# Matching Side Chains to a Mixed Surface: A Nanobody Against Stage V Sporulation Protein G

The target is stage V sporulation protein G, a bacterial protein named for a step in spore formation. The chosen site poses a mixed chemical problem. Its strands and loops offer greasy surface (Pro18, Phe40, Phe48, Val62), while polar and charged groups (Gln50, Glu53, Asp65) sit close by. Beside them runs a helix carrying Lys69, Leu72, Glu73 and Arg76. A binder has to cover the greasy parts without leaving the charged ones poorly matched.

The binder is a nanobody, a single antibody domain that touches its target mainly through three loops, CDR1, CDR2 and CDR3. Residues are numbered sequentially along each chain. No binding was measured: the structures and the effects described here all come from a structure prediction model.

Target sequence: MKVKLLRFYPFETSLKKPRLLGYADVELENIIIIRNIKLFESRHGGYFIQLPEVQKDGRSYVIIDIKSKDLLESIRRVVVDYYKENILSALSSGG

Starting nanobody sequence: QVQLVESGGGLVQPGRSLRLSCAASGYTLSFAYMAWYRQAPGKQRELVASILFDGSADYADSVKGRFTISRDNGKNTVYLQMNSLKPEDTAVYYCNVFVFSYWGQGTQVTVSS

Each design below is compared with the running best, which at first is the starting nanobody.

## 1. Phe31 to Val, Ser50 to Trp, Val99 to Met

This design edits one residue in each loop: Phe31 in CDR1, Ser50 in CDR2 and Val99 in CDR3. It is predicted to bind much more weakly, so the running best stays as it was. There, Phe31 packs against the target's Lys69 and Leu72, and Val99 sits among Pro18, Phe40 and Phe48, with its backbone hydrogen bonded to Gln50. Ser50 has no steady contact. The model cannot place the new design reliably, so its contacts can't be read. The bulk of tryptophan in place of a small serine may be one cause, but the three edits are not separated.

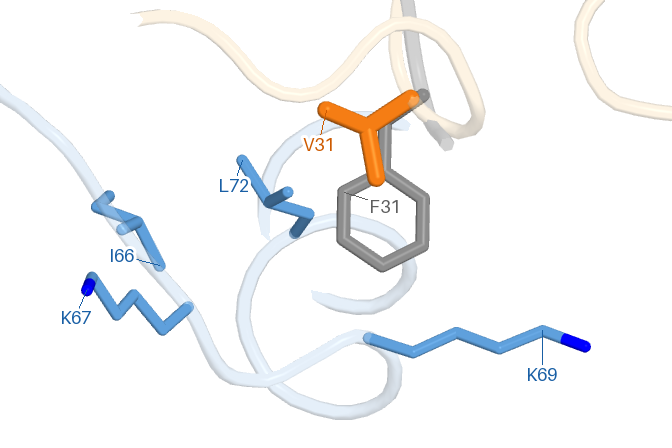
Phe31 to Val laid onto the earlier pose, near the target's Lys69 and Leu72 (old side chain gray, new one orange, target residues blue). These views use one predicted model apiece and draw its polar contacts as dashes; the description keeps to bonds found in a majority of the models.

## 2. Tyr27 to Ala, Phe98 to Asn

The edits fall in CDR1 (Tyr27) and CDR3 (Phe98). Predicted affinity increases, and both are carried forward. Tyr27 had packed on the target's Val62 and Asp65, and Ala27 hardly reaches them. Phe98 had packed on Gln50 and Val62; Asn98 keeps Gln50 and gains a hydrogen bond to Glu53. Elsewhere, Asp58 loses its salt bridge with Arg43, and Tyr102 loses its contacts with Val62. A polar side chain plausibly suits the Gln50 and Glu53 surroundings better than a greasy ring, though the pair was tested only together.

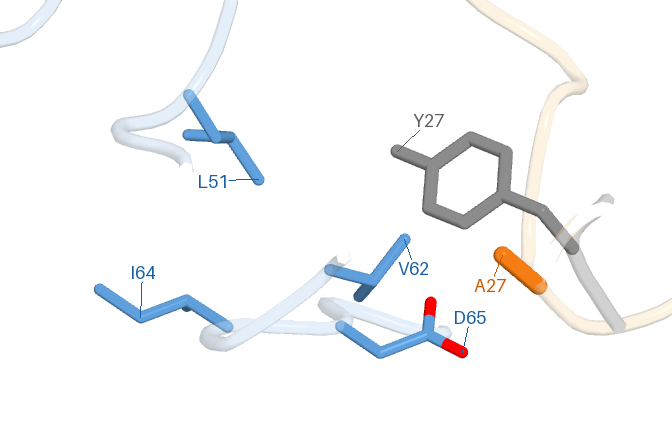
Tyr27 to Ala, near the target's Val62 and Asp65.

## 3. Val99 to Ile, Tyr102 to Gly

Both edits are in CDR3. The design is predicted to destabilize the complex severely, and neither edit is kept. In the running best, Val99 packs on the target's Pro18, Phe40, Phe48 and Gln50 and keeps its backbone hydrogen bond to Gln50. Tyr102 hydrogen bonds to Glu53 and packs on Glu53 and Ser60. The model gives no dependable placement for the variant. Glycine has no side chain with which to replace the tyrosine's contacts, a likely contributor, but the isoleucine's share is unknown.

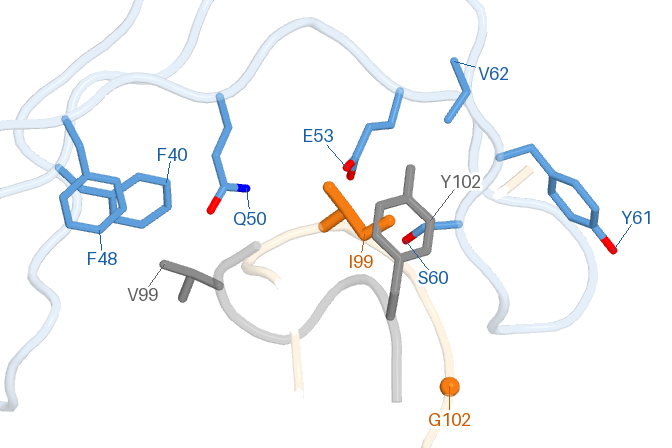
Val99 to Ile and Tyr102 to Gly laid onto the earlier pose, near the target's Phe48, Gln50, Glu53 and Ser60.

## 4. Ala27 to Tyr, Ser30 to Trp, Phe100 to Gln

Two edits are in CDR1, one of them restoring the original Tyr27, and the third is in CDR3. The predicted effect is positive, and all three join the running best. Tyr27 again packs on the target's Val62. Ser30 had only grazed Lys69, whereas Trp30 packs on both Lys69 and Leu72. Residue 100 has no steady contact before or after, and Tyr102 now also packs on Tyr61. The broad tryptophan ring probably covers more of the helix, but no single edit can claim the gain.

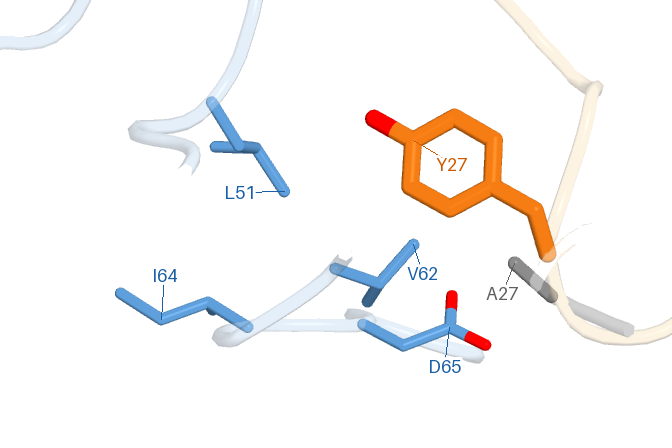
Ala27 to Tyr, near the target's Val62 and Asp65.

## 5. Phe53 to Tyr

This single edit in CDR2 adds a hydroxyl group to an aromatic ring. Predicted affinity is essentially unchanged, and Phe53 stays. Phe53 packs on the target's Arg76; Tyr53 does the same and also hydrogen bonds to it. The extra bond brings no predicted benefit, perhaps because both polar groups must give up water to form it.

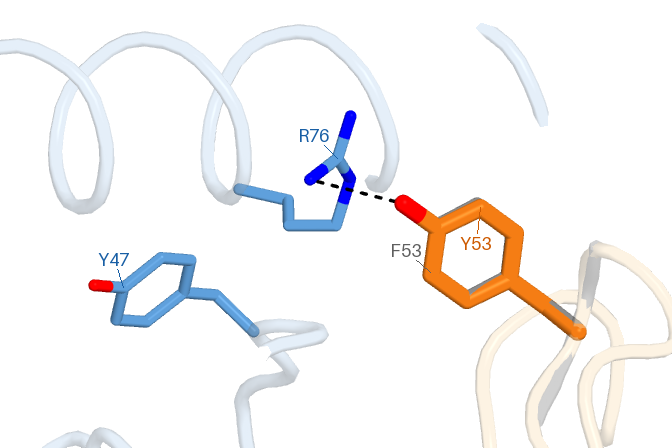
Phe53 to Tyr, near the target's Tyr47 and Arg76.

## 6. Tyr33 to Phe

Here the change runs the other way: Tyr33, in CDR1, loses its hydroxyl. The design is predicted to bind about as tightly as the running best, which keeps Tyr33. Both side chains pack on the target's Pro18 and Phe48. This suggests that the ring does most of the work at this position and the hydroxyl adds little.

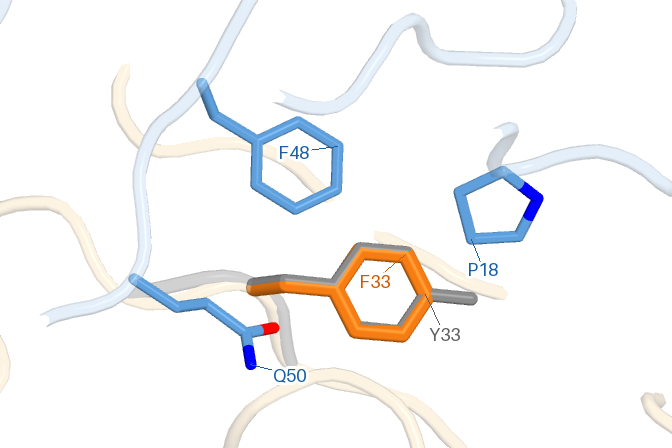
Tyr33 to Phe, near the target's Pro18, Phe48 and Gln50.

## 7. Val99 to Pro, Ser101 to Asp

Both edits are in CDR3. The predicted effect is strongly negative, and the running best is unchanged. It relies on Val99 for packing on the target's Pro18, Phe40, Phe48 and Gln50 and for a backbone hydrogen bond to Gln50, while Ser101 hydrogen bonds to Glu53. The model loses confidence in how the new design sits. Asp101 would bring a negative charge towards the negative Glu53, which may be part of the problem; the proline could equally be responsible.

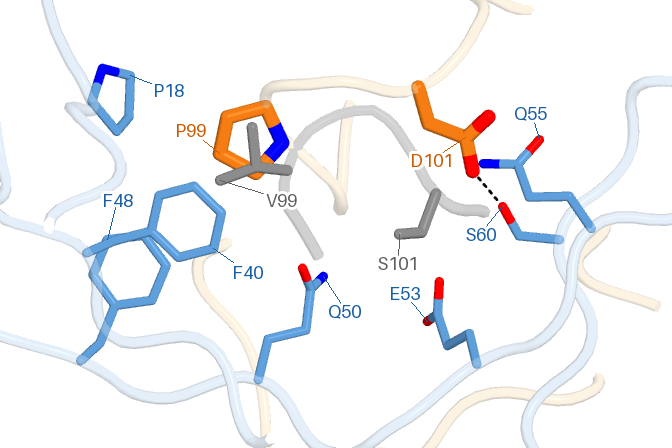
Val99 to Pro and Ser101 to Asp, near the target's Phe48, Gln50 and Glu53.

## 8. Trp30 to Arg, Phe53 to Tyr, Val99 to Pro

This design edits CDR1, CDR2 and CDR3 at once. It is predicted to bind far more weakly, and nothing is carried forward. The contacts at stake are those of Trp30 with the target's Lys69 and Leu72, of Phe53 with Arg76, and of Val99 with its greasy pocket and Gln50. None can be traced in the variant, whose pose is unreliable. Phe53 to Tyr made no difference alone, so suspicion falls on the other two edits. Proline restricts the backbone, which may make the hydrogen bond to Gln50 hard to keep.

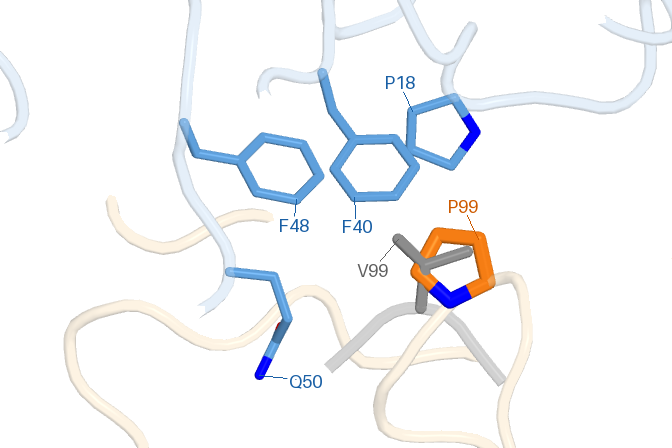
Val99 to Pro, near the target's Pro18, Phe40, Phe48 and Gln50.

## 9. Asp58 to Ser, Ser101 to Leu

One edit is in CDR2, the other in CDR3. Predicted affinity decreases, though less drastically than in the design before, and the running best holds. Asp58 had packed on the target's Arg43 and His44 and hydrogen bonded to His44; Ser58 only packs on His44. Leu101 gives up the hydrogen bond to Glu53 but packs on Gln50, Glu53, Ser60 and Val62. The whole pose shifts, and Thr28 and Asn98 lose hydrogen bonds to Asp65 and Glu53. Leucine's added packing probably cannot make up for these lost polar contacts.

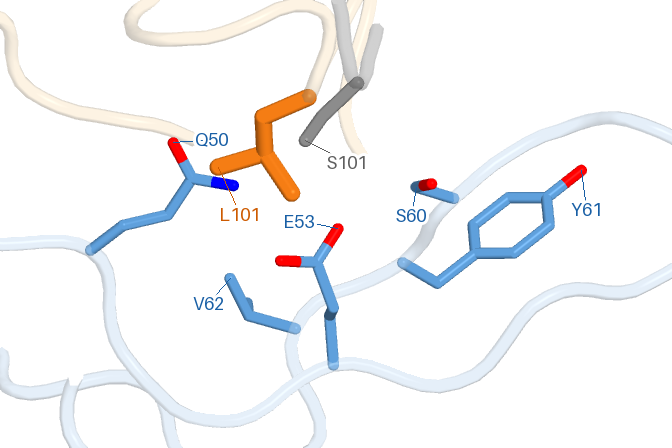
Ser101 to Leu, near the target's Gln50, Glu53, Ser60 and Val62.

## 10. Phe31 to Leu

This single CDR1 edit swaps an aromatic ring for a smaller, branched greasy chain. It is predicted to stabilize the complex, and Leu31 enters the running best. Phe31 packs on the target's Lys69, Leu72 and Glu73; Leu31 lets go of Lys69, keeps the other two and reaches Arg76. Leucine's shape may simply fit better against Leu72. As the only edit, it accounts for the predicted gain.

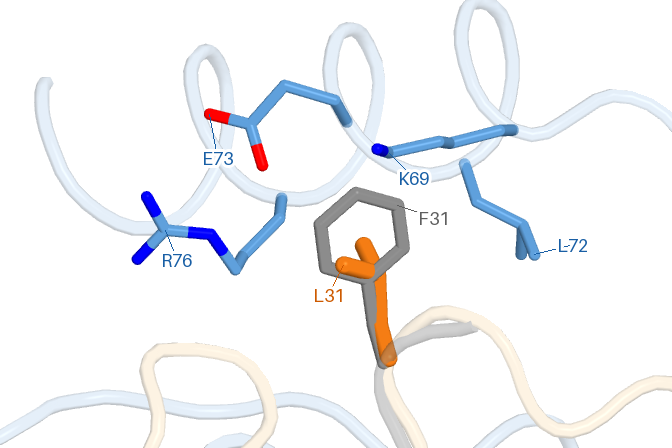
Phe31 to Leu, near the target's Lys69, Leu72, Glu73 and Arg76.

## 11. Leu52 to Phe, Phe53 to Gln, Ser101 to Arg

Two neighbors in CDR2 change along with Ser101 in CDR3. The design is predicted to bind much more weakly and is set aside. Leu52 packs on the target's Ser42, Gly46 and Phe48, Phe53 on Arg76, and Ser101 hydrogen bonds to Glu53. No trustworthy pose emerges for the variant. Phenylalanine may be too bulky for the space leucine fills, but the edits cannot be told apart.

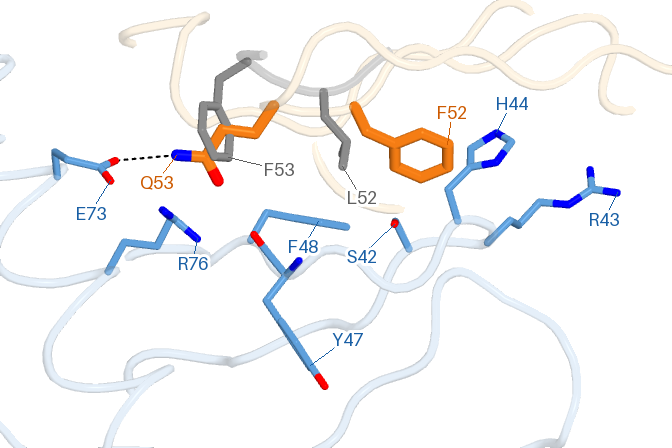
Leu52 to Phe and Phe53 to Gln, near the target's Ser42, Phe48 and Arg76.

## 12. Tyr33 to Leu

Tyr33 in CDR1 is edited again, this time losing its ring altogether. The predicted effect is strongly negative, and Tyr33 stays. Leu33 still packs on the target's Phe48 but no longer on Pro18; a new contact between the binder's Leu47 and Arg43 does not compensate. Since phenylalanine was tolerated here, the flat aromatic ring seems to be what matters.

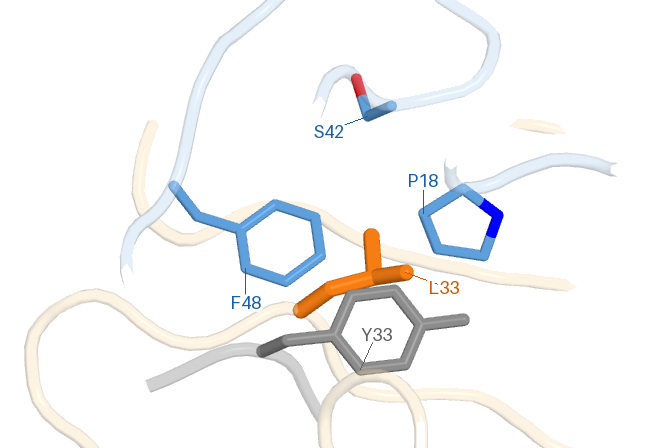
Tyr33 to Leu, near the target's Pro18, Ser42 and Phe48.

## 13. Gly26 to Ser, Asp58 to Asn, Val99 to Pro

The edits are spread over CDR1, CDR2 and CDR3. The complex is predicted to be strongly destabilized, and the running best remains. In it, Gly26 only brushes the target's Val62 and Asp65, Asp58 packs on Arg43 and His44, and Val99 holds its usual place. The variant cannot be positioned with confidence. Asn58 is close to aspartate in size but lacks the negative charge that suits Arg43, a possible factor alongside the proline.

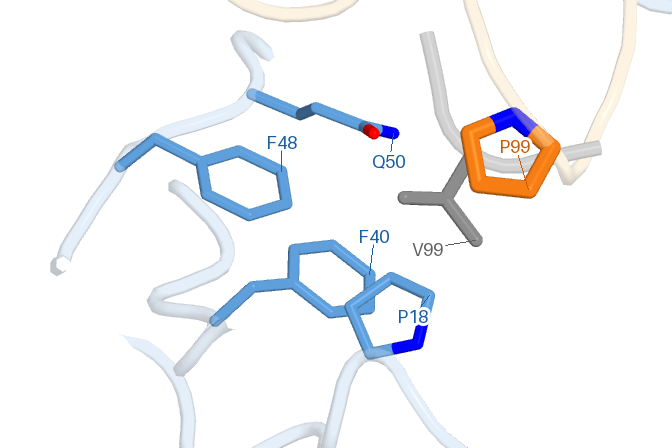
Val99 to Pro laid onto the earlier pose, near the target's Pro18, Phe40, Phe48 and Gln50.

## 14. Phe53 to Tyr

This CDR2 edit returns, now alongside Leu31. Predicted affinity again barely moves, and Phe53 is retained. Tyr53 packs on the target's Phe48 and Arg76 and hydrogen bonds to Arg76, while Ser101 gains a hydrogen bond to Gln50. The contacts look richer, yet they do not explain the flat result.

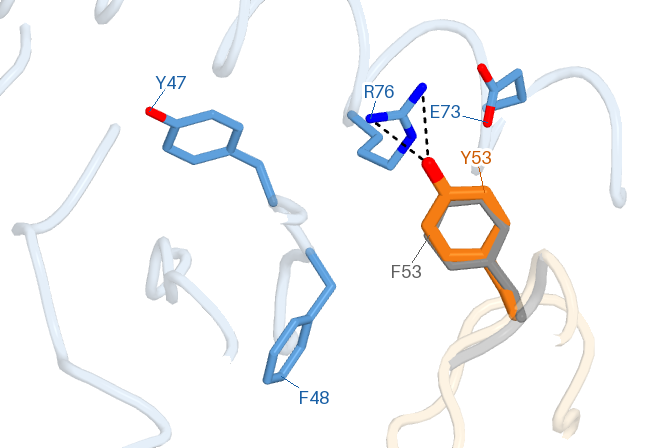
Phe53 to Tyr, near the target's Tyr47, Phe48, Glu73 and Arg76.

## 15. Trp30 to Val, Leu52 to Thr

One edit is in CDR1, the other in CDR2. The design is predicted to bind far more weakly, and both original residues stay. Trp30 packs on the target's Lys69 and Leu72 and hydrogen bonds to the backbone of Lys67; Val30 keeps only Lys69. Thr52 keeps Phe48 but loses Ser42 and Gly46. Leu31 also loses Glu73 and Arg76. Both replacements are smaller, so less greasy surface is probably covered.

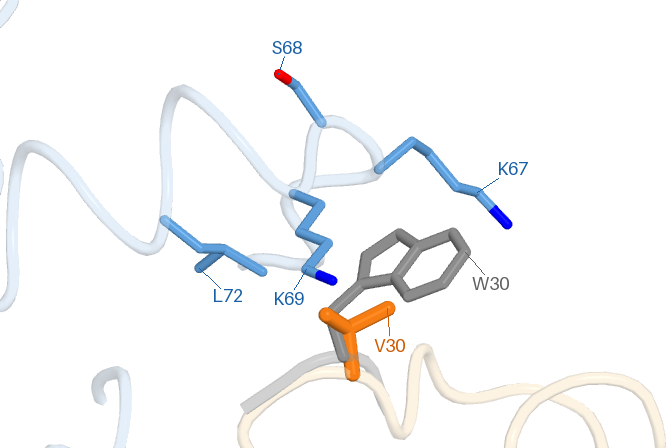
Trp30 to Val, near the target's Lys67, Lys69 and Leu72.

## 16. Gly26 to Phe, Tyr27 to Leu, Asn98 to Arg

Two adjacent CDR1 residues change together with Asn98 in CDR3. The predicted effect is strongly negative, and none of the edits is kept. Tyr27 packs on the target's Val62 and Asp65, and Asn98 packs on Gln50 and hydrogen bonds to Glu53. The variant's pose is too uncertain to interpret. A large ring in place of glycine may crowd this part of the loop, though the other edits could matter as much.

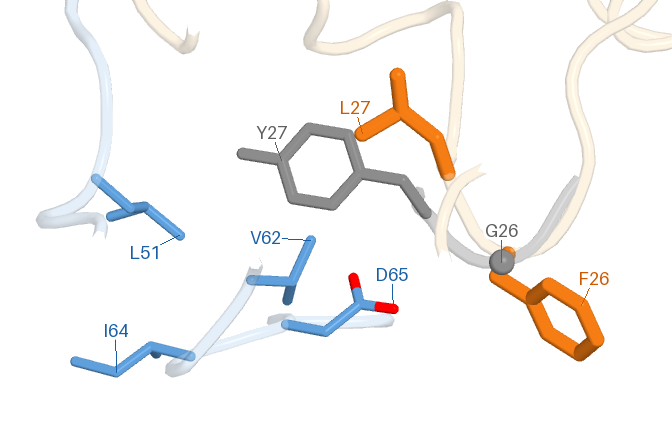
Tyr27 to Leu and Gly26 to Phe laid onto the earlier pose, near the target's Val62 and Asp65.

## The final design

The overall best is the design reached with Phe31 to Leu. It differs from the start by Ser30 to Trp, Phe31 to Leu, Phe98 to Asn and Phe100 to Gln, with Tyr27 back in place. Its predicted improvement over the start is large, and the model is moderately confident in its interface.

Final nanobody sequence: QVQLVESGGGLVQPGRSLRLSCAASGYTLWLAYMAWYRQAPGKQRELVASILFDGSADYADSVKGRFTISRDNGKNTVYLQMNSLKPEDTAVYYCNVNVQSYWGQGTQVTVSS

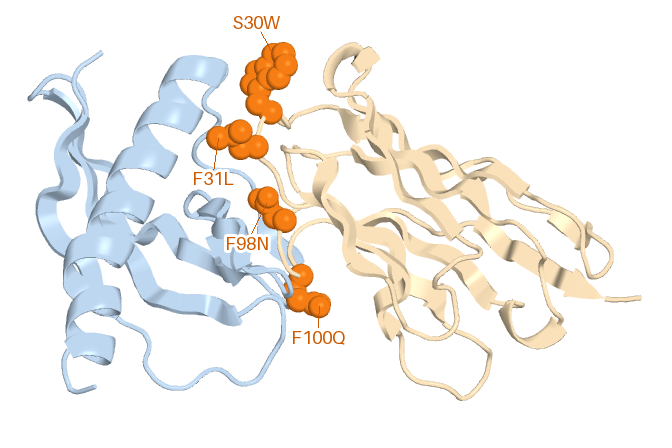
The whole final complex, target pale blue and binder pale orange, with the side chains that differ from the start as orange spheres.

## What this target wants from a binder

The predictions favor a greasy core edged with well-placed polar groups. The clearest lessons come from single edits. Position 33 wants an aromatic ring against the target's Pro18 and Phe48: tyrosine and phenylalanine score alike, and leucine does badly. Position 31 favors leucine over phenylalanine beside Leu72. Position 53 accepts phenylalanine or tyrosine next to Arg76.

Other lessons are less certain because edits came together. Valine at 99 looks hard to replace between Phe40, Phe48 and Gln50: every design with methionine, isoleucine or proline there fares far worse. Leucine at 52 seems the right size, since designs with phenylalanine or threonine both fail. Tryptophan at 30 appears to suit Lys69 and Leu72, and asparagine at 98 suits Gln50 and Glu53. Serine at 101 and aspartate at 58 are best left alone, as every design that changes them is predicted to bind more weakly. Position 27 is unsettled, because both alanine and tyrosine appear in improved designs.

What to avoid, on this evidence, is disturbing Val99, removing the ring at 33, or assuming that one more hydrogen bond must help.